# Editing a Minibinder Against a DivIVA Domain-Containing Protein

Aromatic rings favor shelter from water, while charged and hydroxyl groups need polar partners when they lose it. The site on this target, a DivIVA domain-containing protein from Dactylosporangium, presented both kinds of chemistry to a helical binder of 92 residues. Every structure and every verdict on binding here was computed rather than measured.

Target sequence: MSEFATTFRGYNRTEVDAFVRTASDALASADPARHAQARADAQAVTFHTAWRGYDRVDVDHYLRRIAKGRPDDR

Starting binder: SEQKRALLAAADRHFDAIEAVFRDPGLSNEQSSRRINAIIASLLEEVRRLGARELEPGFPEMRDALQKARAERNLEALREIRRAFRAGIRRL

Predicted complex (target, then binder):
Amino acid sequence: MSEFATTFRGYNRTEVDAFVRTASDALASADPARHAQARADAQAVTFHTAWRGYDRVDVDHYLRRIAKGRPDDR
Amino acid sequence: SEQKRALLAAADRHFDAIEAVFRDPGLSNEQSSRRINAIIASLLEEVRRLGARELEPGFPEMRDALQKARAERNLEALREIRRAFRAGIRRL
């Protein structure tokens, strides 16, 4: 479960959760190619807006952190 | 901003009216439903008047969620919807 705040007209929660799951799995692997793909995906991804979704500012901050390639040191 | 303050005030007035409908034992199920739809339509008109049209696409689903909360007498769901709506205004 993602810990982003919920807002009116935020990012679609299902889409964000799927991205976070995939990106987390990639970054947890030992494969540098998967790390590079996760960073590229974070730069390119877009989400549909939902009537009640994740706060766009919170999600954008997370994406920027992934795109910079500085995940948890694990 | 002046727009955000006006929108928050309008939201609070309309959500207060919705809560009053939830709490009114003298209203039939049909009367409560009609009043909530009328309040939501009034809020949408205020959103339009105040220039926050990016909020409009969420109104059909918000209406459906409010009707479900009404039918279930779920005040917590009502308050969660209000909180999300206010948060959306603050992010404009």
């Amino acid at each position: 479960m993602s810990e982003f705040a919920t807002t009116f007209r935020g990012y679609n929660r299902t889409e964000v959760d799927a991205f976070v799951r995939t990106a987390s799995d990639a970054l947890a692997s030992a494969d540098p190619a998967r790390h590079a793909q996760a960073r590229a995906d974070a730069q390119a991804v877009t989400f549909h807006t939902a009537w009640r979704g994740y706060d766009r500012v919170d999600v954008d901050h997370y994406l920027r952190r992934i795109a910079k390639g500085r995940p948890d040191d694990r | 901003s002046e727009q955000k303050r006006a929108l928050l005030a309008a939201a609070d007035r309309h959500f207060d009216a919705i809560e009053a409908v939830f709490r009114d034992p003298g209203l039939s199920n049909e009367q409560s439903s009609r009043r909530i739809n009328a309040i939501i339509a009034s809020l949408l008109e205020e959103v339009r008047r105040l220039g926050a049209r990016e909020l409009e696409p969420g109104f059909p689903e918000m209406r459906d969620a409010l009707q479900k909360a009404r039918a279930e007498r779920n005040l917590e769901a009502l308050r969660e919807i209000r909180r999300a709506f206010r948060a959306g205004i603050r992010r404009l």

In the starting model, the binder's third and fourth helices lay against the target's Phe8 and Trp51, and the fourth also reached the target's Thr7, Arg52, Asp55 and Val57. Each round edited the incumbent, the best design so far, and was judged against it.

## Round 1: A84Q

With A84Q, predicted binding suffered badly. The binder's Ala84, in helix 4, had rested against the target's Thr7 and Arg52 and shared a backbone-to-backbone hydrogen bond with its Phe8. Glutamine left no reliable pose, perhaps because backbones this close allowed little room for a long side chain.

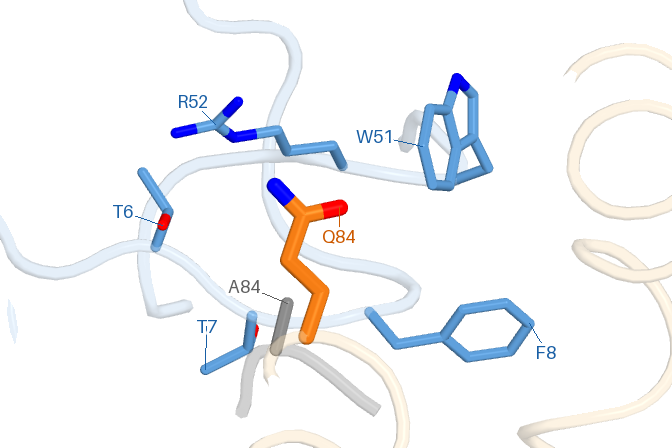
A84Q is shown with the old side chain in gray, the new one in orange, and the target's Thr6, Thr7, Phe8, Trp51 and Arg52 in blue. In every panel, a dashed line is a polar contact in that particular model; the description keeps to bonds found in a majority of the models.

## Round 2: E61M

E61M greatly loosened the binder's modelled hold. Its Glu61, in helix 3, had lain against the target's Trp51, but the methionine variant could not be placed with confidence. Glutamate may have suited this spot by offering its methylene groups to the ring and its charge to water.

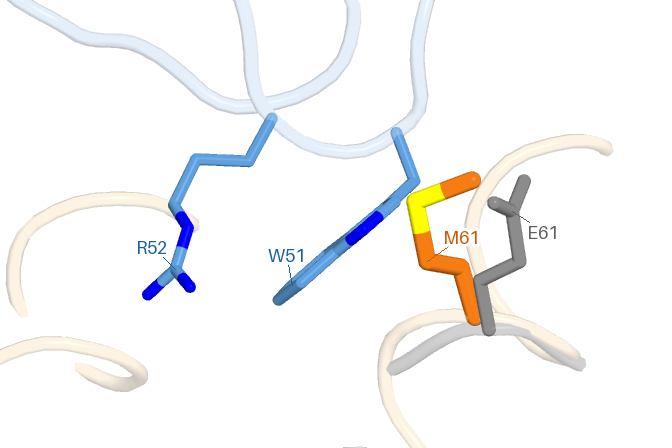
The E61M variant is laid onto the earlier design's pose beside the target's Trp51 and Arg52.

## Round 3: F85W

The F85W mutant was expected to bind far less avidly than the incumbent. The binder's Phe85, in helix 4, had met the target's Phe8 in an aromatic pairing. Tryptophan gave no dependable complex, suggesting that its larger ring did not fit.

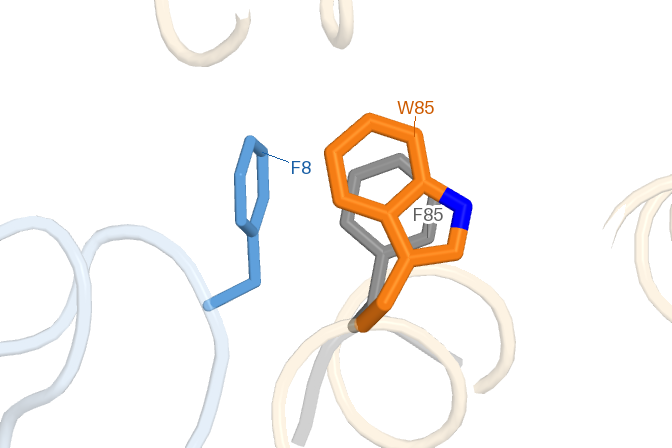
F85W is shown with the target's Phe8.

## Round 4: E80A

Computed binding fell sharply with E80A. The binder's Glu80, in helix 4, had only grazed the target's Arg52, yet alanine left the pose unresolved. Lost charge attraction may have contributed, but so slight a contact did not explain so large a drop.

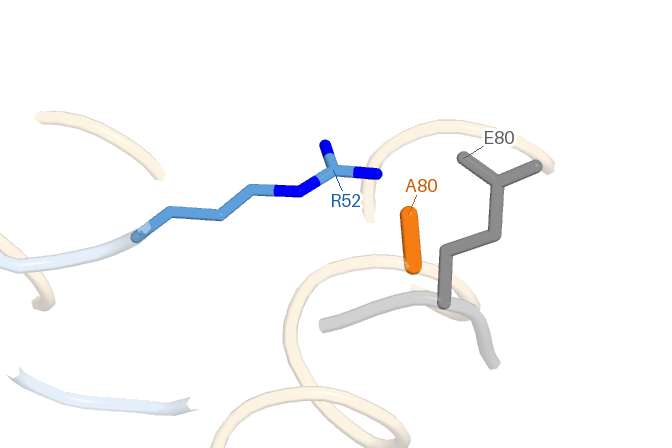
E80A is shown beside the target's Arg52.

## Round 5: A84G

With A84G, the predicted hold loosened. Glycine removed the binder methyl group that had sat by the target's Thr7 and Arg52, and no trustworthy pose emerged. Alanine probably struck a balance, being more compact than glutamine and better than glycine at filling space and supporting a helix.

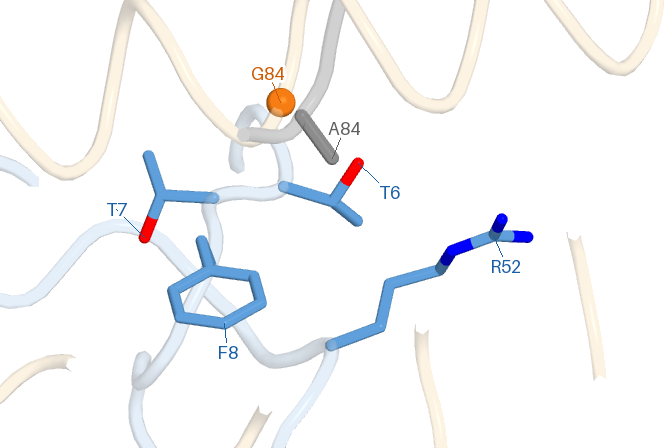
A84G is shown among the target's Thr6, Thr7, Phe8 and Arg52.

## Round 6: A65G

The A65G mutant was predicted to bind much less avidly than the incumbent, still the starting design. The binder's Ala65 had touched the target's Trp51, whereas the glycine variant had no convincing placement. The edit plausibly both uncovered the ring and made helix 3 more flexible.

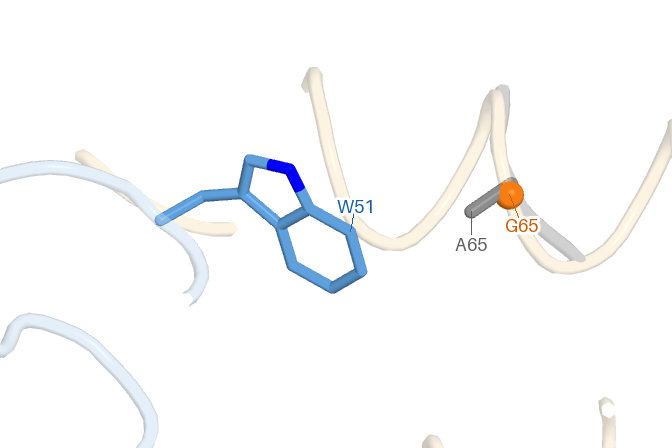
The A65G variant is laid onto the earlier design's pose next to the target's Trp51.

## Round 7: N37A

Predicted binding improved with N37A, and this variant became the incumbent. Binder position 37, in helix 2, made no lasting contact with the target as either asparagine or alanine, so contacts did not explain the gain. Alanine favors helices more than asparagine does and may have steadied the fold.

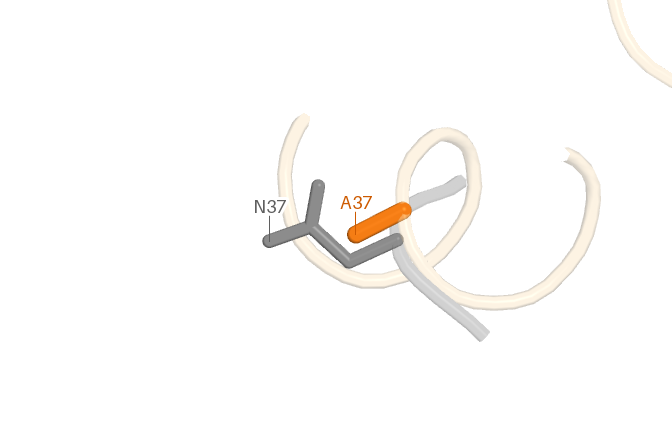
N37A is shown with no target residue near enough to draw.

## Round 8: A87H

With A87H, the modelled hold tightened, and the edit was carried forward alongside N37A. The binder's Ala87, in helix 4, had simply rested on the target's Thr7. Histidine kept that contact, hydrogen-bonded to the same threonine and reached the target's Asp55. The backbone of the binder's Gly88 also gained a hydrogen bond to target Thr7. A ring able to both pack and hydrogen-bond seemed well matched to this polar patch.

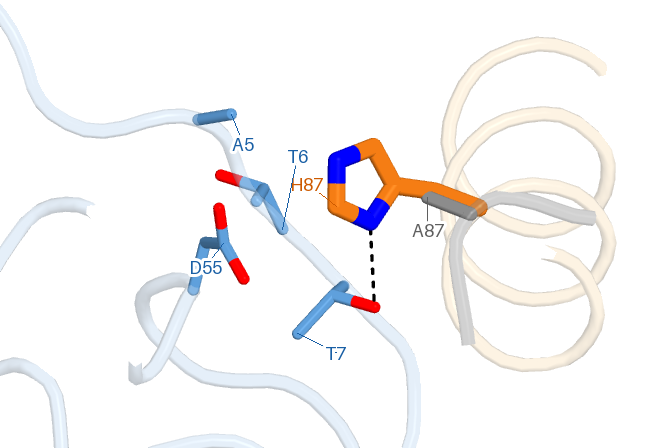
A87H is shown with the target's Ala5, Thr6, Thr7 and Asp55.

## Round 9: R91Q

The R91Q mutant was expected to bind far less avidly than the new incumbent. The binder's Arg91, in helix 4, had formed a salt bridge with the target's Asp55 and leaned on its Val57. Glutamine instead hydrogen-bonded to target Thr7 and Asp55, while the binder's His87 moved its hydrogen bond from that threonine to the aspartate and stopped packing against the latter. Neutral hydrogen bonds apparently could not replace arginine's charge and reach.

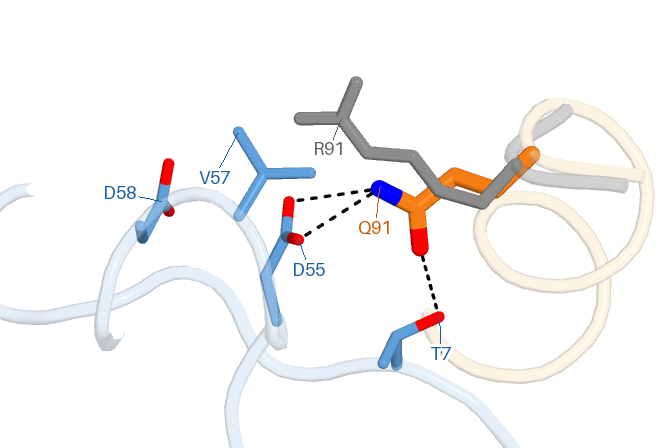
R91Q is shown with the target's Thr7, Asp55, Val57 and Asp58.

## Round 10: F59L

Computed binding was essentially unaffected by F59L, and the incumbent stayed. At binder position 59, in helix 3, leucine lay against the target's Phe8 as phenylalanine had. This contact seemed not to require an aromatic ring.

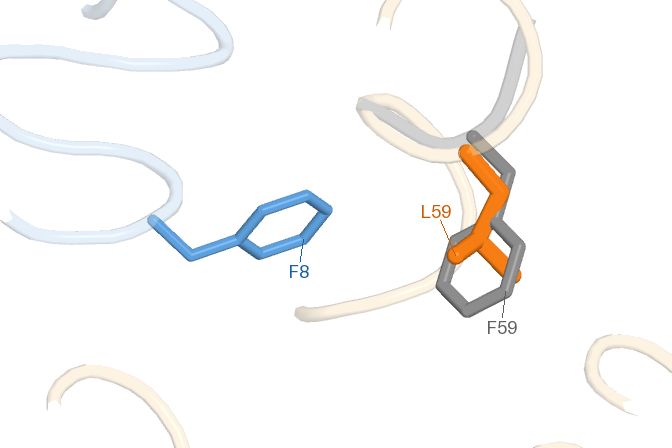
F59L is shown beside the target's Phe8.

## Round 11: R91L

With R91L, the predicted hold loosened greatly. Leucine touched the target's Thr7 but gave up arginine's contacts with target Asp55 and Val57. The binder's His87 again switched its hydrogen bond from the threonine to the aspartate. Nonpolar packing appeared a poor substitute for the salt bridge.

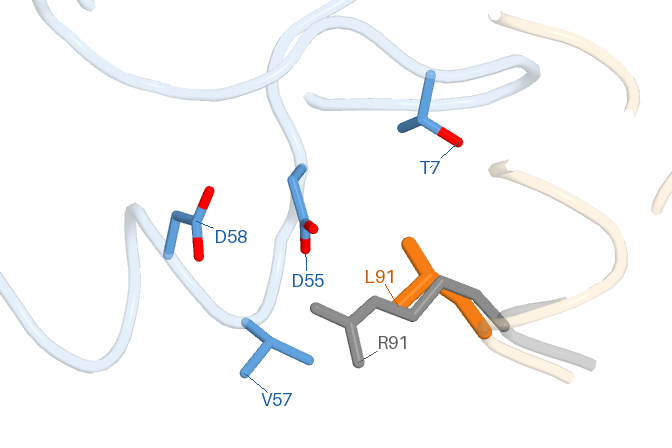
R91L is shown among the target's Thr7, Asp55, Val57 and Asp58.

## Round 12: L55F

The L55F mutant was expected to bind about as well as the incumbent and was not kept. Phenylalanine at binder position 55, in helix 3, preserved leucine's contact with the target's Phe8, and the binder's His87 picked up a contact with target Ala5. The position seemed to tolerate a larger hydrophobic group without profiting from it.

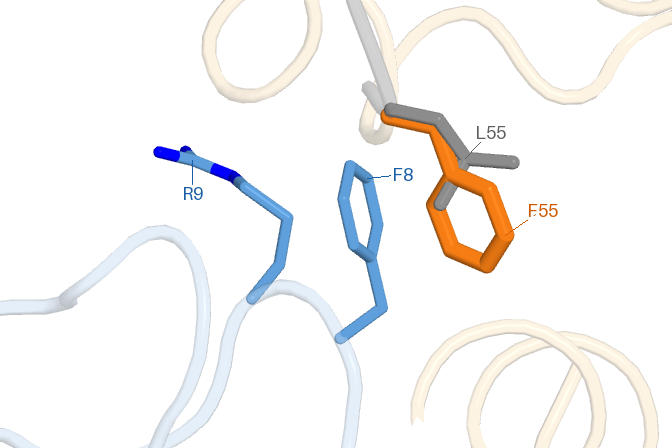
L55F is shown with the target's Phe8 and Arg9.

## Round 13: L55E

Modelled binding suffered heavily with L55E. Glutamate still touched the target's Phe8, as leucine had, but probably paid dearly for shedding water beside a nonpolar ring. The binder's His87 traded its hydrogen bond with target Thr7 for one with target Asp55. Even a new salt bridge from binder Arg91 to target Asp58 did not compensate.

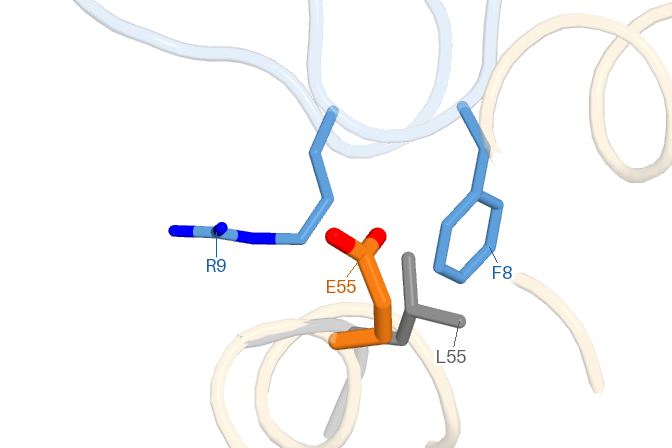
L55E is shown beside the target's Phe8 and Arg9.

## Round 14: F59W

F59W left the computed hold much looser. The binder's Phe59 had sat against the target's Phe8, but tryptophan scarcely reached it. The loss came despite new contacts: binder Glu80 packed and formed a salt bridge with target Arg52, and binder His87 met target Ala5. Since leucine had been tolerated, tryptophan was probably too bulky to settle here.

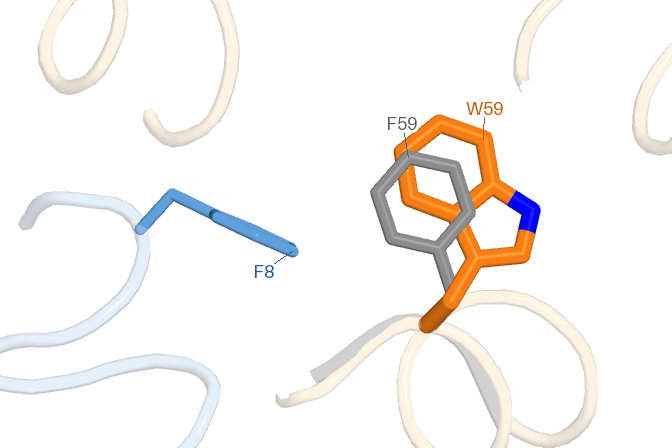
F59W is shown with the target's Phe8.

## Round 15: R91F

The R91F mutant was predicted to bind less avidly than the incumbent. Phenylalanine lost arginine's links to the target's Asp55 and Val57 and found no consistent partner. The contacts did not explain why this cost less than glutamine or leucine had.

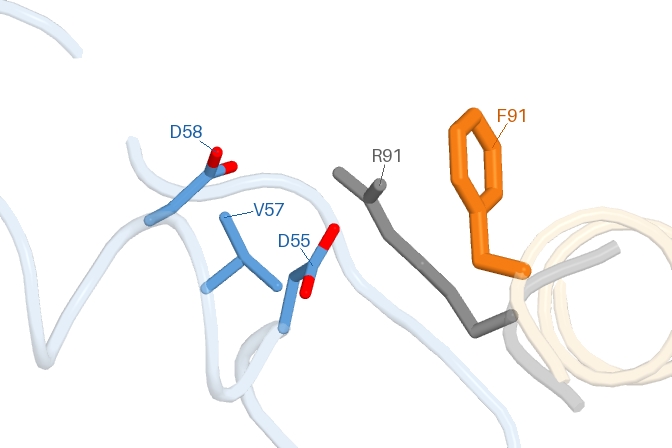
R91F is shown near the target's Asp55, Val57 and Asp58.

## Round 16: R91K

Predicted binding suffered with R91K. Lysine kept the salt bridge to the target's Asp55 but lost the contact with its Val57, while the binder's His87 added a contact with target Ala5 and a hydrogen bond to target Asp55. Positive charge alone seemed insufficient, and arginine's longer side chain and flat tip may have let it serve aspartate and valine together.

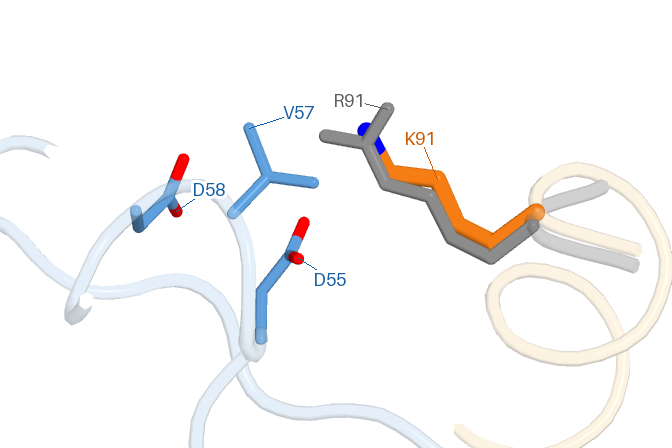
R91K is shown with the target's Asp55, Val57 and Asp58.

## The final design: N37A+A87H

The best design carried N37A+A87H. It was predicted to bind far better than the start, and its interface was modelled with confidence.

Final binder: SEQKRALLAAADRHFDAIEAVFRDPGLSNEQSSRRIAAIIASLLEEVRRLGARELEPGFPEMRDALQKARAERNLEALREIRRAFRHGIRRL

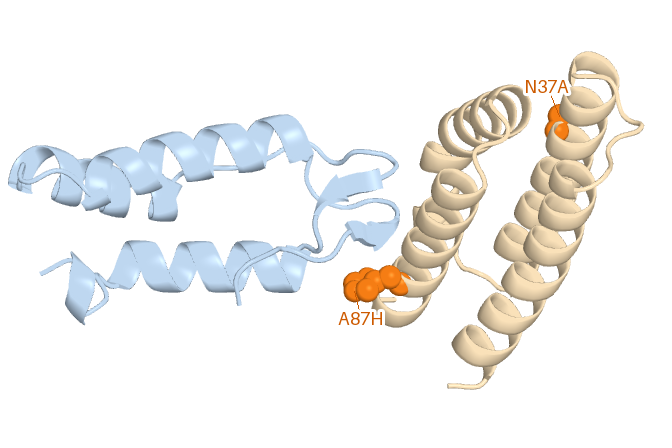
The whole final complex is shown with the target in pale blue, the binder in pale orange, and the side chains that differ from the start as orange spheres.

## What the predictions favored

Around the target's Phe8, the predictions favored hydrophobic side chains of moderate size, supplied by the binder's Leu55, Phe59, Met62 and Phe85. Leucine and phenylalanine served about equally at binder positions 55 and 59. The target's Trp51 was covered by the binder's Glu61, Met62, Ala65 and Ile81, although positions 62 and 81 were never varied.

Along the binder's helix 4, the models preferred a compact alanine at 84 where the backbones met, a hydrogen-bonding histidine at 87 beside target Thr7, and arginine at 91 spanning target Asp55 and Val57. Away from the interface, they favored alanine over asparagine at binder position 37.

The binder changes to avoid, by these predictions, were tryptophan at 59 or 85, glutamate at 55, glycine at 65 or 84, glutamine at 84, methionine at 61, alanine at 80, and every tested replacement of Arg91, even lysine.